Mutations at the interface of a nanobody and a DUF5069 protein

The starting design is a 126-residue nanobody, modelled with all three CDR loops against a DUF5069 domain-containing protein from Verrucomicrobiota. Every structure here, and every verdict on whether a mutation strengthens, weakens or preserves binding, is computed rather than measured.

Target sequence: MSTTLEYKDLTKEAPRSPRERLGGYILLARAIDKGRATLAGKNGEYHFDCPLDNYLFGFKEVKGADVKALLEKGATDEEIVAWFNTNGATKTPEEIAEFGKNVEGYRPYDDPEKRDWFVGEATKSGLDPAKVTLFDWLEVDDKQSYQS

Starting nanobody: EVQLLESGGGLVQAGDSLRLSCAASGRTIKNSDVGWFRQAPGKEREFVAAILGRGGYPYYADSVKGRFTISRDNAKNTVYLQMNSLKPEDTAIYYCAAASKFSLRPLSEESSYDYWGQGTQVTVSS

Backbone model:
């Protein structure tokens, strides 16, 4: 029987993938890991309420501060999903799935505003910038942050 | 390259309003995160507000919440900072900054931005 808030120590291992769905919501599992670790002082180089988290928070029209307050009270993953289902903007399952597909498919190489930056970063990670999404790069960058 | 030009600064009385503009040229910033920072004489530059490139989600320093509003007009390639209820402590040079990268750090940090304007002076007399 668990009676304590569990958190992942992000100084030792990466948060869940940005691709992982929780209640159908992309990015949510990752944001929760970062938020819990932040409250425990174990977030390392990861930042809760960053622009990536705010793609989801903006889509649902909720605030990172409200999500953090739930985590402070020890909300489980399931309780946070239930909160997202009933707070902010109403979204159908189809809208949630389409949001996830669009965010997961984002390719900075095809975005003139981000292309030069992404070419540099993806190449440093050993990836072909023209062939990968932002999330492909994030997953590799996460793994590489803990290689020794 | 993108060039950022701040305008709308000036001398006003406490309680007045001003609207700052950050106009971009050379490249669109419609998908760029944009921030406003300010530096008072003898102090470090500090975060004021930012707006997320997609979705337009705004962020504010605690000292300006409820008084300042950041907004974006993509047709004009311009970001605005509406400053209401100005106080003498708001006196500073205000800088606009834009990200041509996807930042993994909070938008309140200067390292999230790679293009900076030259600044516009705001002076609030008591």
């Amino acid at each position: 029987m668990s009676t304590t808030l569990e958190y992942k120590d992000l100084t030792k291992e990466a948060p869940r993938s940005p691709r992982e769905r929780l209640g159908g919501y992309i990015l949510l599992a990752r944001a929760i890991d970062k938020g819990r670790a932040t409250l425990a002082g174990k977030n390392g180089e990861y930042h809760f309420d960053c622009p990536l988290d705010n793609y989801l928070f903006g889509f649902k029209e909720v605030k990172g501060a409200d999500v953090k307050a739930l985590l402070e009270k020890g909300a489980t993953d399931e309780e946070i999903v239930a909160w997202f289902n009933t707070n902010g903007a109403t979204k159908t399952p189809e809208e949630i799935a389409e949001f996830g597909k669009n965010v997961e498919g984002y390719r900075p190489y095809d975005d003139p505003e981000k292309r030069d930056w992404f070419v540099g970063e993806a190449t440093k990670s050993g990836l072909d910038p023209a062939k990968v999404t932002l999330f492909d790069w994030l997953e590799v960058d996460d793994k590489q942050s803990y290689q020794s | 390259e993108v060039q950022l030009l701040e305008s709308g600064g000036g001398l006003v009385q406490a309680g007045d309003s001003l609207r700052l503009s950050c106009a971009a040229s050379g490249r669109t910033i419609k998908n760029s995160d944009v921030g406003w920072f300010r530096q008072a004489p003898g102090k470090e530059r500090e975060f004021v507000a930012a707006i997320l490139g997609r979705g337009g989600y705004p962020y504010y320093a605690d000292s300006v919440k409820g008084r300042f509003t950041i907004s974006r007009d993509n047709a004009k390639n311009t970001v605005y900072l509406q400053m209401n209820s100005l106080k003498p402590e708001d006196t500073a040079i205000y800088y606009c900054a834009a990200a041509s990268k996807f930042s993994l750090r909070p938008l309140s940090e200067e390292s999230s931005y790679d293009y900076w304007g030259q600044g516009t002076q705001v002076t609030v007399s008591s």

Numbering runs sequentially along each chain and follows no antibody scheme. CDR1 lies along a charged target loop, where binder K30, N31 and S32 make backbone hydrogen bonds to target E113. CDR2 covers a helical patch formed by target P51, N54 and Y55, using binder L52, R54 and Y59. In CDR3, binder K101 and F102 rest against target W117, while binder R105, P106 and L107 reach target H47 and P51.

1. The predicted effect of K to F at position 30 is weaker target engagement than in the parent, here the starting design. The CDR1 lysine makes a backbone hydrogen bond to target E113, whereas the phenylalanine variant cannot be placed reliably on the target. An aromatic ring may be a poor neighbour for this charged loop, but without a dependable structure that is only a guess.

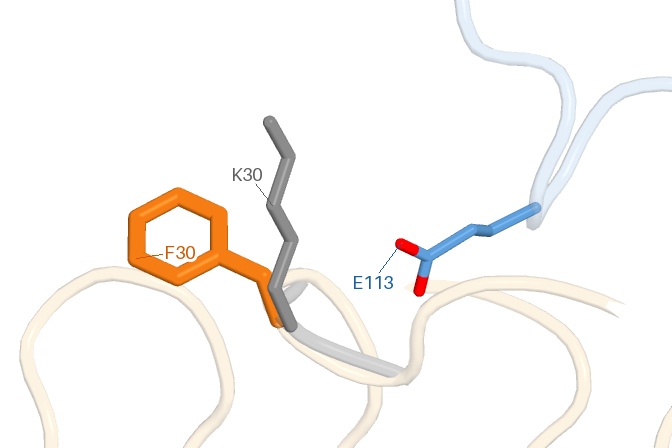
K to F at position 30 beside target E113, with the variant laid onto the parent's pose, the old side chain gray, the new one orange and the target blue. Here and below, any dashes link polar atoms that lie close in one sampled model; some don't hold up in repeat predictions, and the text doesn't count them.

2. With the parent as baseline, I to H at position 29 together with L to I at position 52 lowers predicted affinity. Binder I29 in CDR1 only grazes target E113, but binder L52 in CDR2 lies across target P51, N54 and Y55. The variant has no convincing binding mode. Isoleucine's branch near the backbone could spoil the fit, or histidine could unsettle CDR1, and the two effects cannot be separated.

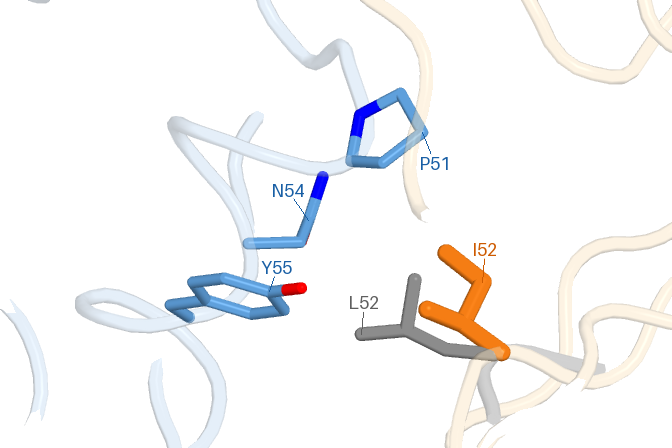
L to I at position 52, superimposed on the parent's pose, with target P51, N54 and Y55.

3. Predicted affinity for the variant with Y to R at position 59 goes down. The CDR2 tyrosine leans on target N54 and hydrogen-bonds to it, and with arginine the docking becomes uncertain. Arginine can also donate hydrogen bonds, so its charge or flexibility may be what suits this site poorly.

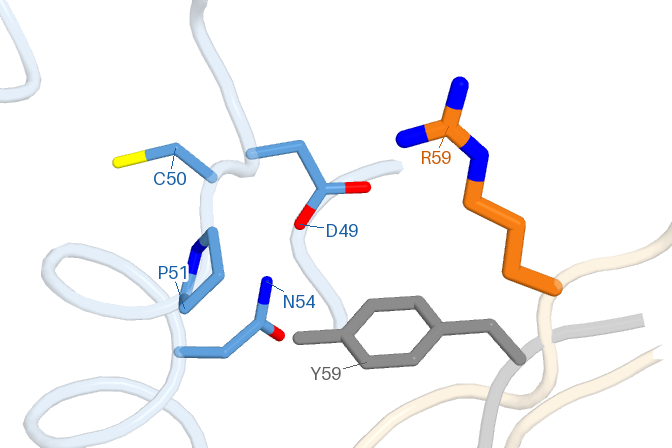
Y to R at position 59, with target D49, C50, P51 and N54.

4. Changing S to R at position 32 reduces modelled engagement relative to the parent. This CDR1 serine hydrogen-bonds to target E113 through both backbone and side chain, and the arginine variant finds no trustworthy pose. A positive charge beside glutamate looks attractive, but so close an approach probably leaves room only for a short donor.

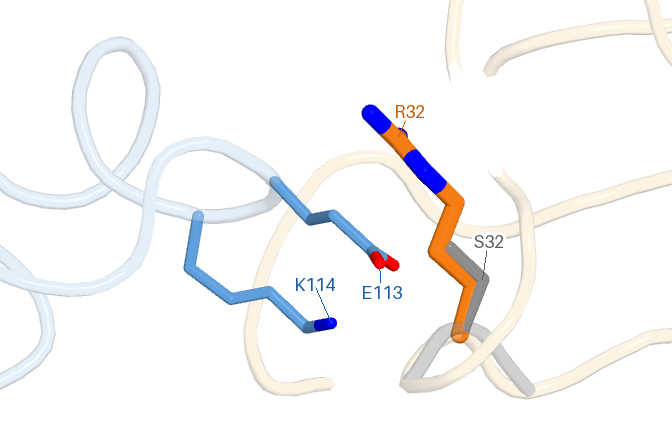
S to R at position 32, overlaid on the parent's pose, with target E113 and K114.

5. Against the parent, Y to L at position 59 raises predicted affinity by a large margin. Leucine gives up the hydrogen bond to target N54 but still rests against that residue, and nearby binder Y57 gains contact with target F59. A compact aliphatic side chain may let CDR2 settle better on the helical patch, outweighing the lost polar contact. This variant becomes the parent.

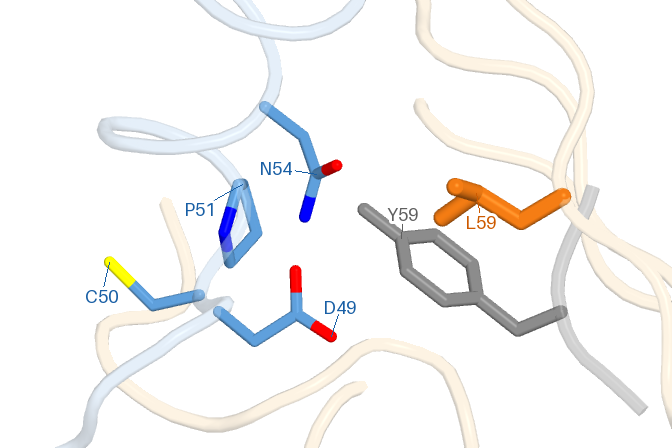
Y to L at position 59, with target D49, C50, P51 and N54.

6. Computed affinity goes up with F to V at position 102. In the parent, this CDR3 ring touches target P51, L52, Y55, W117 and L134. Valine keeps only target W117 and L134 from that set and adds target K114, while binder S103 takes up contact with target P51. The smaller hydrophobe perhaps lets the loop seat more comfortably, so the reach of one side chain can be a poor guide to its value. The mutation is carried forward.

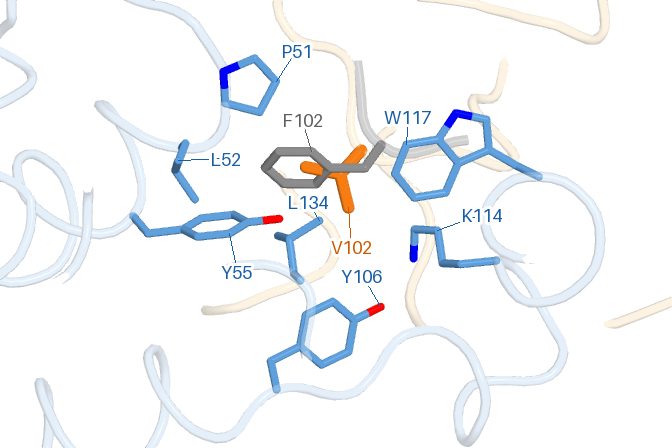
F to V at position 102, among target residues including P51, Y55, K114, W117 and L134.

7. The effect of K to S at position 30 is predicted engagement comparable to the parent's. The backbone hydrogen bond to target E113 survives. Elsewhere, binder N31 picks up target D111 and binder Y57 loses its contact with target Y55. The lysine's charge seems dispensable, although the phenylalanine result shows that not every replacement will do. The parent keeps K30.

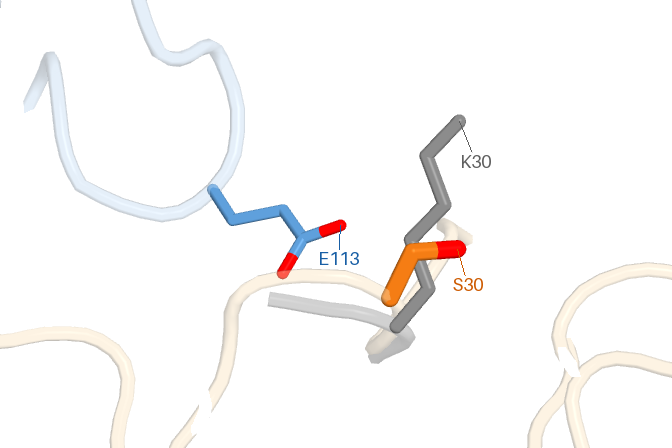
K to S at position 30, beside target E113.

8. Taking the parent as baseline, L to F at position 107 leaves expected affinity about level. The CDR3 leucine sits on target P51. Phenylalanine extends that contact to target D49 and N54 and adds a main-chain hydrogen bond with D49. Binder L104 also meets target L138, but binder P106 comes away from target D49. The loop may be redistributing its contacts for no net gain, and leucine stays.

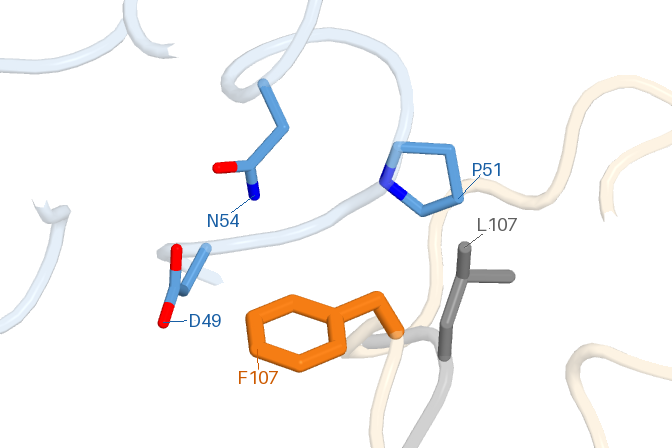
L to F at position 107, with target D49, P51 and N54.

9. Predicted affinity for S to Y at position 100 stays about the same. The CDR3 serine merely brushes target E113, K114 and W117, whereas tyrosine lies against E113. Meanwhile binder Y57 trades its packing with target Y55 and F59 for a hydrogen bond to the backbone of target V62. These gains and losses plausibly cancel, and the mutation is not kept.

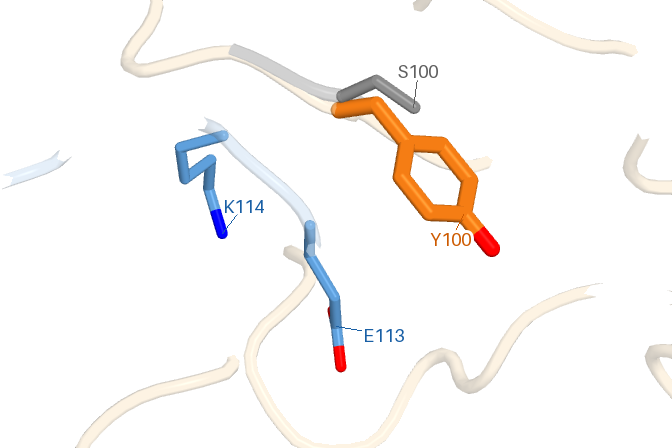
S to Y at position 100, with target E113 and K114.

10. Together, R to L at position 54 and S to T at position 100 improve predicted engagement over the parent. The CDR2 arginine contacts target Y55 and V103 and hydrogen-bonds to the backbone of target N102. Leucine retains just target Y55, whose ring is a reasonable partner for it. Threonine touches the target as lightly as serine did, and in CDR1 binder R27 gains a salt bridge to target D116. Neither mutation is tested alone, so the credit belongs to the pair, and both pass into the new parent.

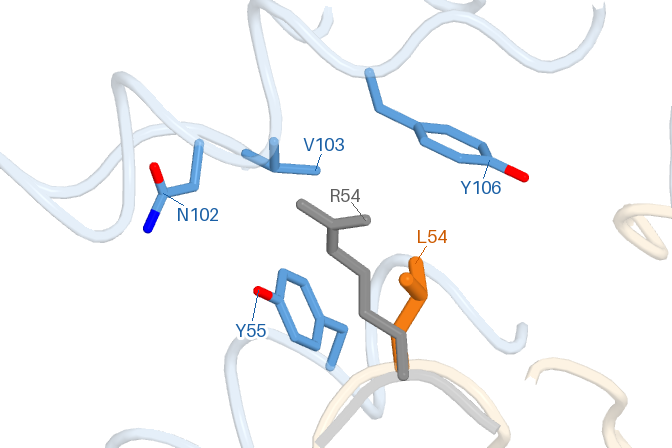
R to L at position 54, with target Y55, N102, V103 and Y106.

11. Relative to the parent, A to G at position 99 holds computed affinity near baseline. The CDR3 alanine makes only glancing contact with target K114, and glycine makes none that persists. The methyl group apparently contributes little to the interface. The parent is unchanged.

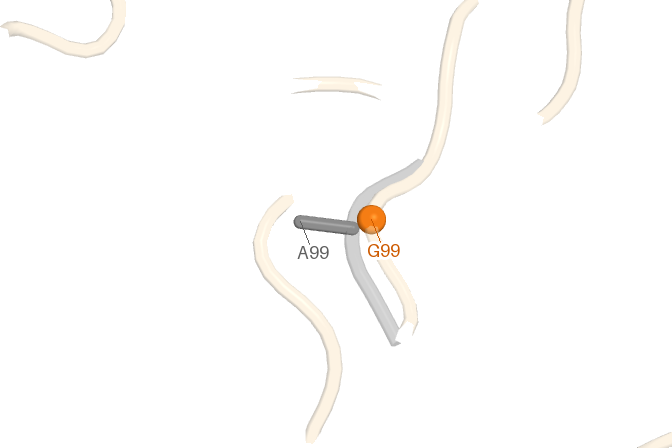
A to G at position 99, with no target residue near enough to draw.

12. Predicted affinity falls for the variant with L to W at position 59. Both side chains rest against target N54, so the contacts do not explain the loss. A broad, rigid ring may fit this helical surface less well than leucine, which is retained.

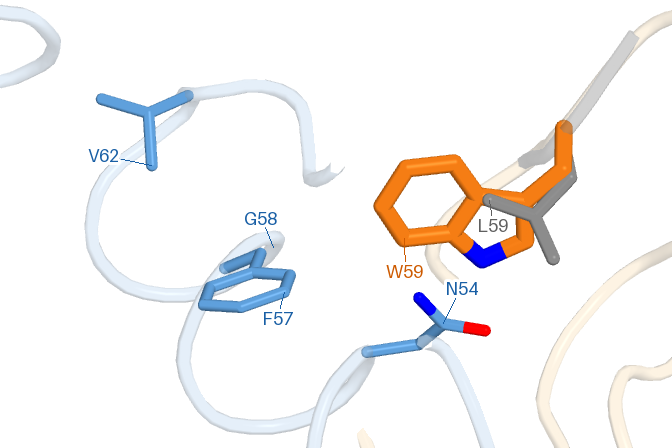
L to W at position 59, with target N54, F57, G58 and V62.

13. The modelled effect of S to G at position 103 is reduced engagement compared with the parent. Serine sits against target P51, which glycine hardly reaches. Removing the side chain probably costs that packing and may also loosen CDR3, so serine stays.

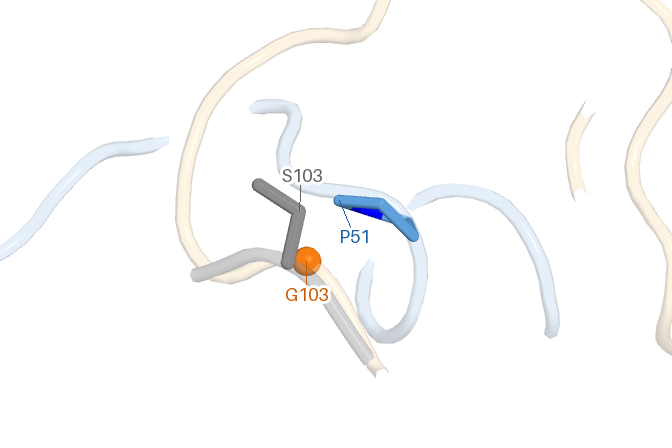
S to G at position 103, beside target P51.

14. Set against the parent, G to L at position 55 combined with L to Y at position 104 lowers predicted affinity sharply. Both original residues only skim the target. The new CDR2 leucine presses on target Y55 and F99, and the new CDR3 tyrosine on target W137 and L138. Binder N31 and L54 also gain contact with target D111 and Y106, respectively. However, binder R27 exchanges its salt bridge to target D116 for a hydrogen bond to the backbone of target E113, and binder V102 loses target K114. The added bulk may shift the nanobody out of a better seat, though neither mutation can be blamed alone. Both are dropped.

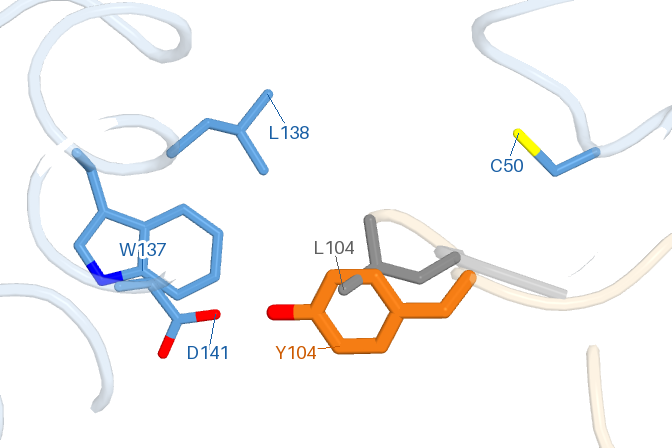
L to Y at position 104, with target C50, W137, L138 and D141.

15. Predicted affinity for L to Y at position 59, which restores the starting residue, drops steeply. Tyrosine lies against target N54 and hydrogen-bonds to both its side chain and its backbone, yet those bonds may not repay the cost of stripping water from the polar groups. Size alone is an unlikely explanation, since the larger tryptophan costs less in the same parent. Leucine remains.

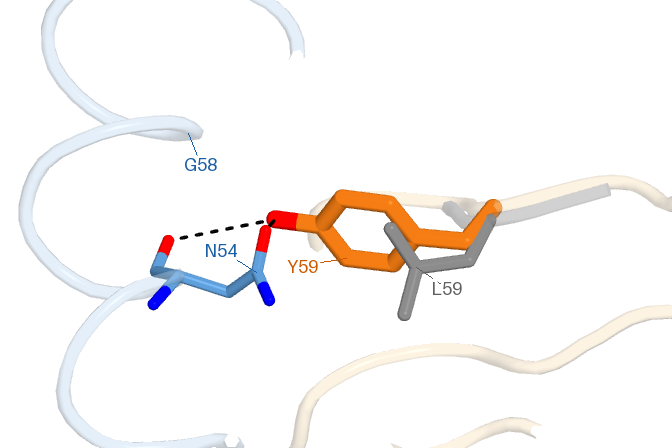
L to Y at position 59, with target N54 and G58.

The best design overall is variant 10, which has a confidently modelled interface and is predicted to bind far better than the start. It carries R to L at position 54, Y to L at position 59, S to T at position 100 and F to V at position 102.

Final nanobody: EVQLLESGGGLVQAGDSLRLSCAASGRTIKNSDVGWFRQAPGKEREFVAAILGLGGYPLYADSVKGRFTISRDNAKNTVYLQMNSLKPEDTAIYYCAAATKVSLRPLSEESSYDYWGQGTQVTVSS

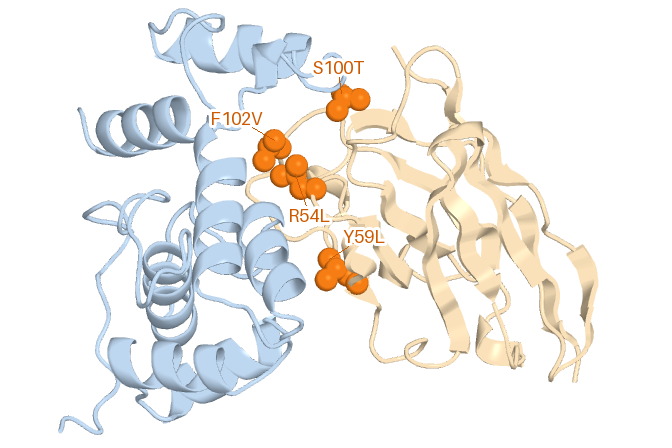
The whole final complex, with the target pale blue, the binder pale orange and the side chains that differ from the start as orange spheres.

The predictions favor a binder that is polar toward the target's charged loop and compactly hydrophobic toward its helices. In CDR1, binder positions 30 to 32 hold target E113 through backbone hydrogen bonds, supported by the hydroxyls of binder T28 and S32, while binder R27 pairs with target D116. Lysine or serine serves at position 30, but phenylalanine there and arginine at position 32 are disfavored.

In CDR2, binder L52, L54, Y57 and L59 cover the helical surface from target N54 to F59. The clearest preference is for leucine at position 59, over tyrosine, tryptophan or arginine. Leucine at position 54 is supported only together with threonine at position 100.

In CDR3, the predictions favor valine over phenylalanine at position 102, against target W117 and L134, and serine over glycine at position 103, against target P51. Binder R105 and P106 hold target H47, though neither is varied, and position 107 accepts leucine or phenylalanine. The models argue against enlarging positions 55 and 104 together, and against choosing a residue simply because it adds contacts or hydrogen bonds.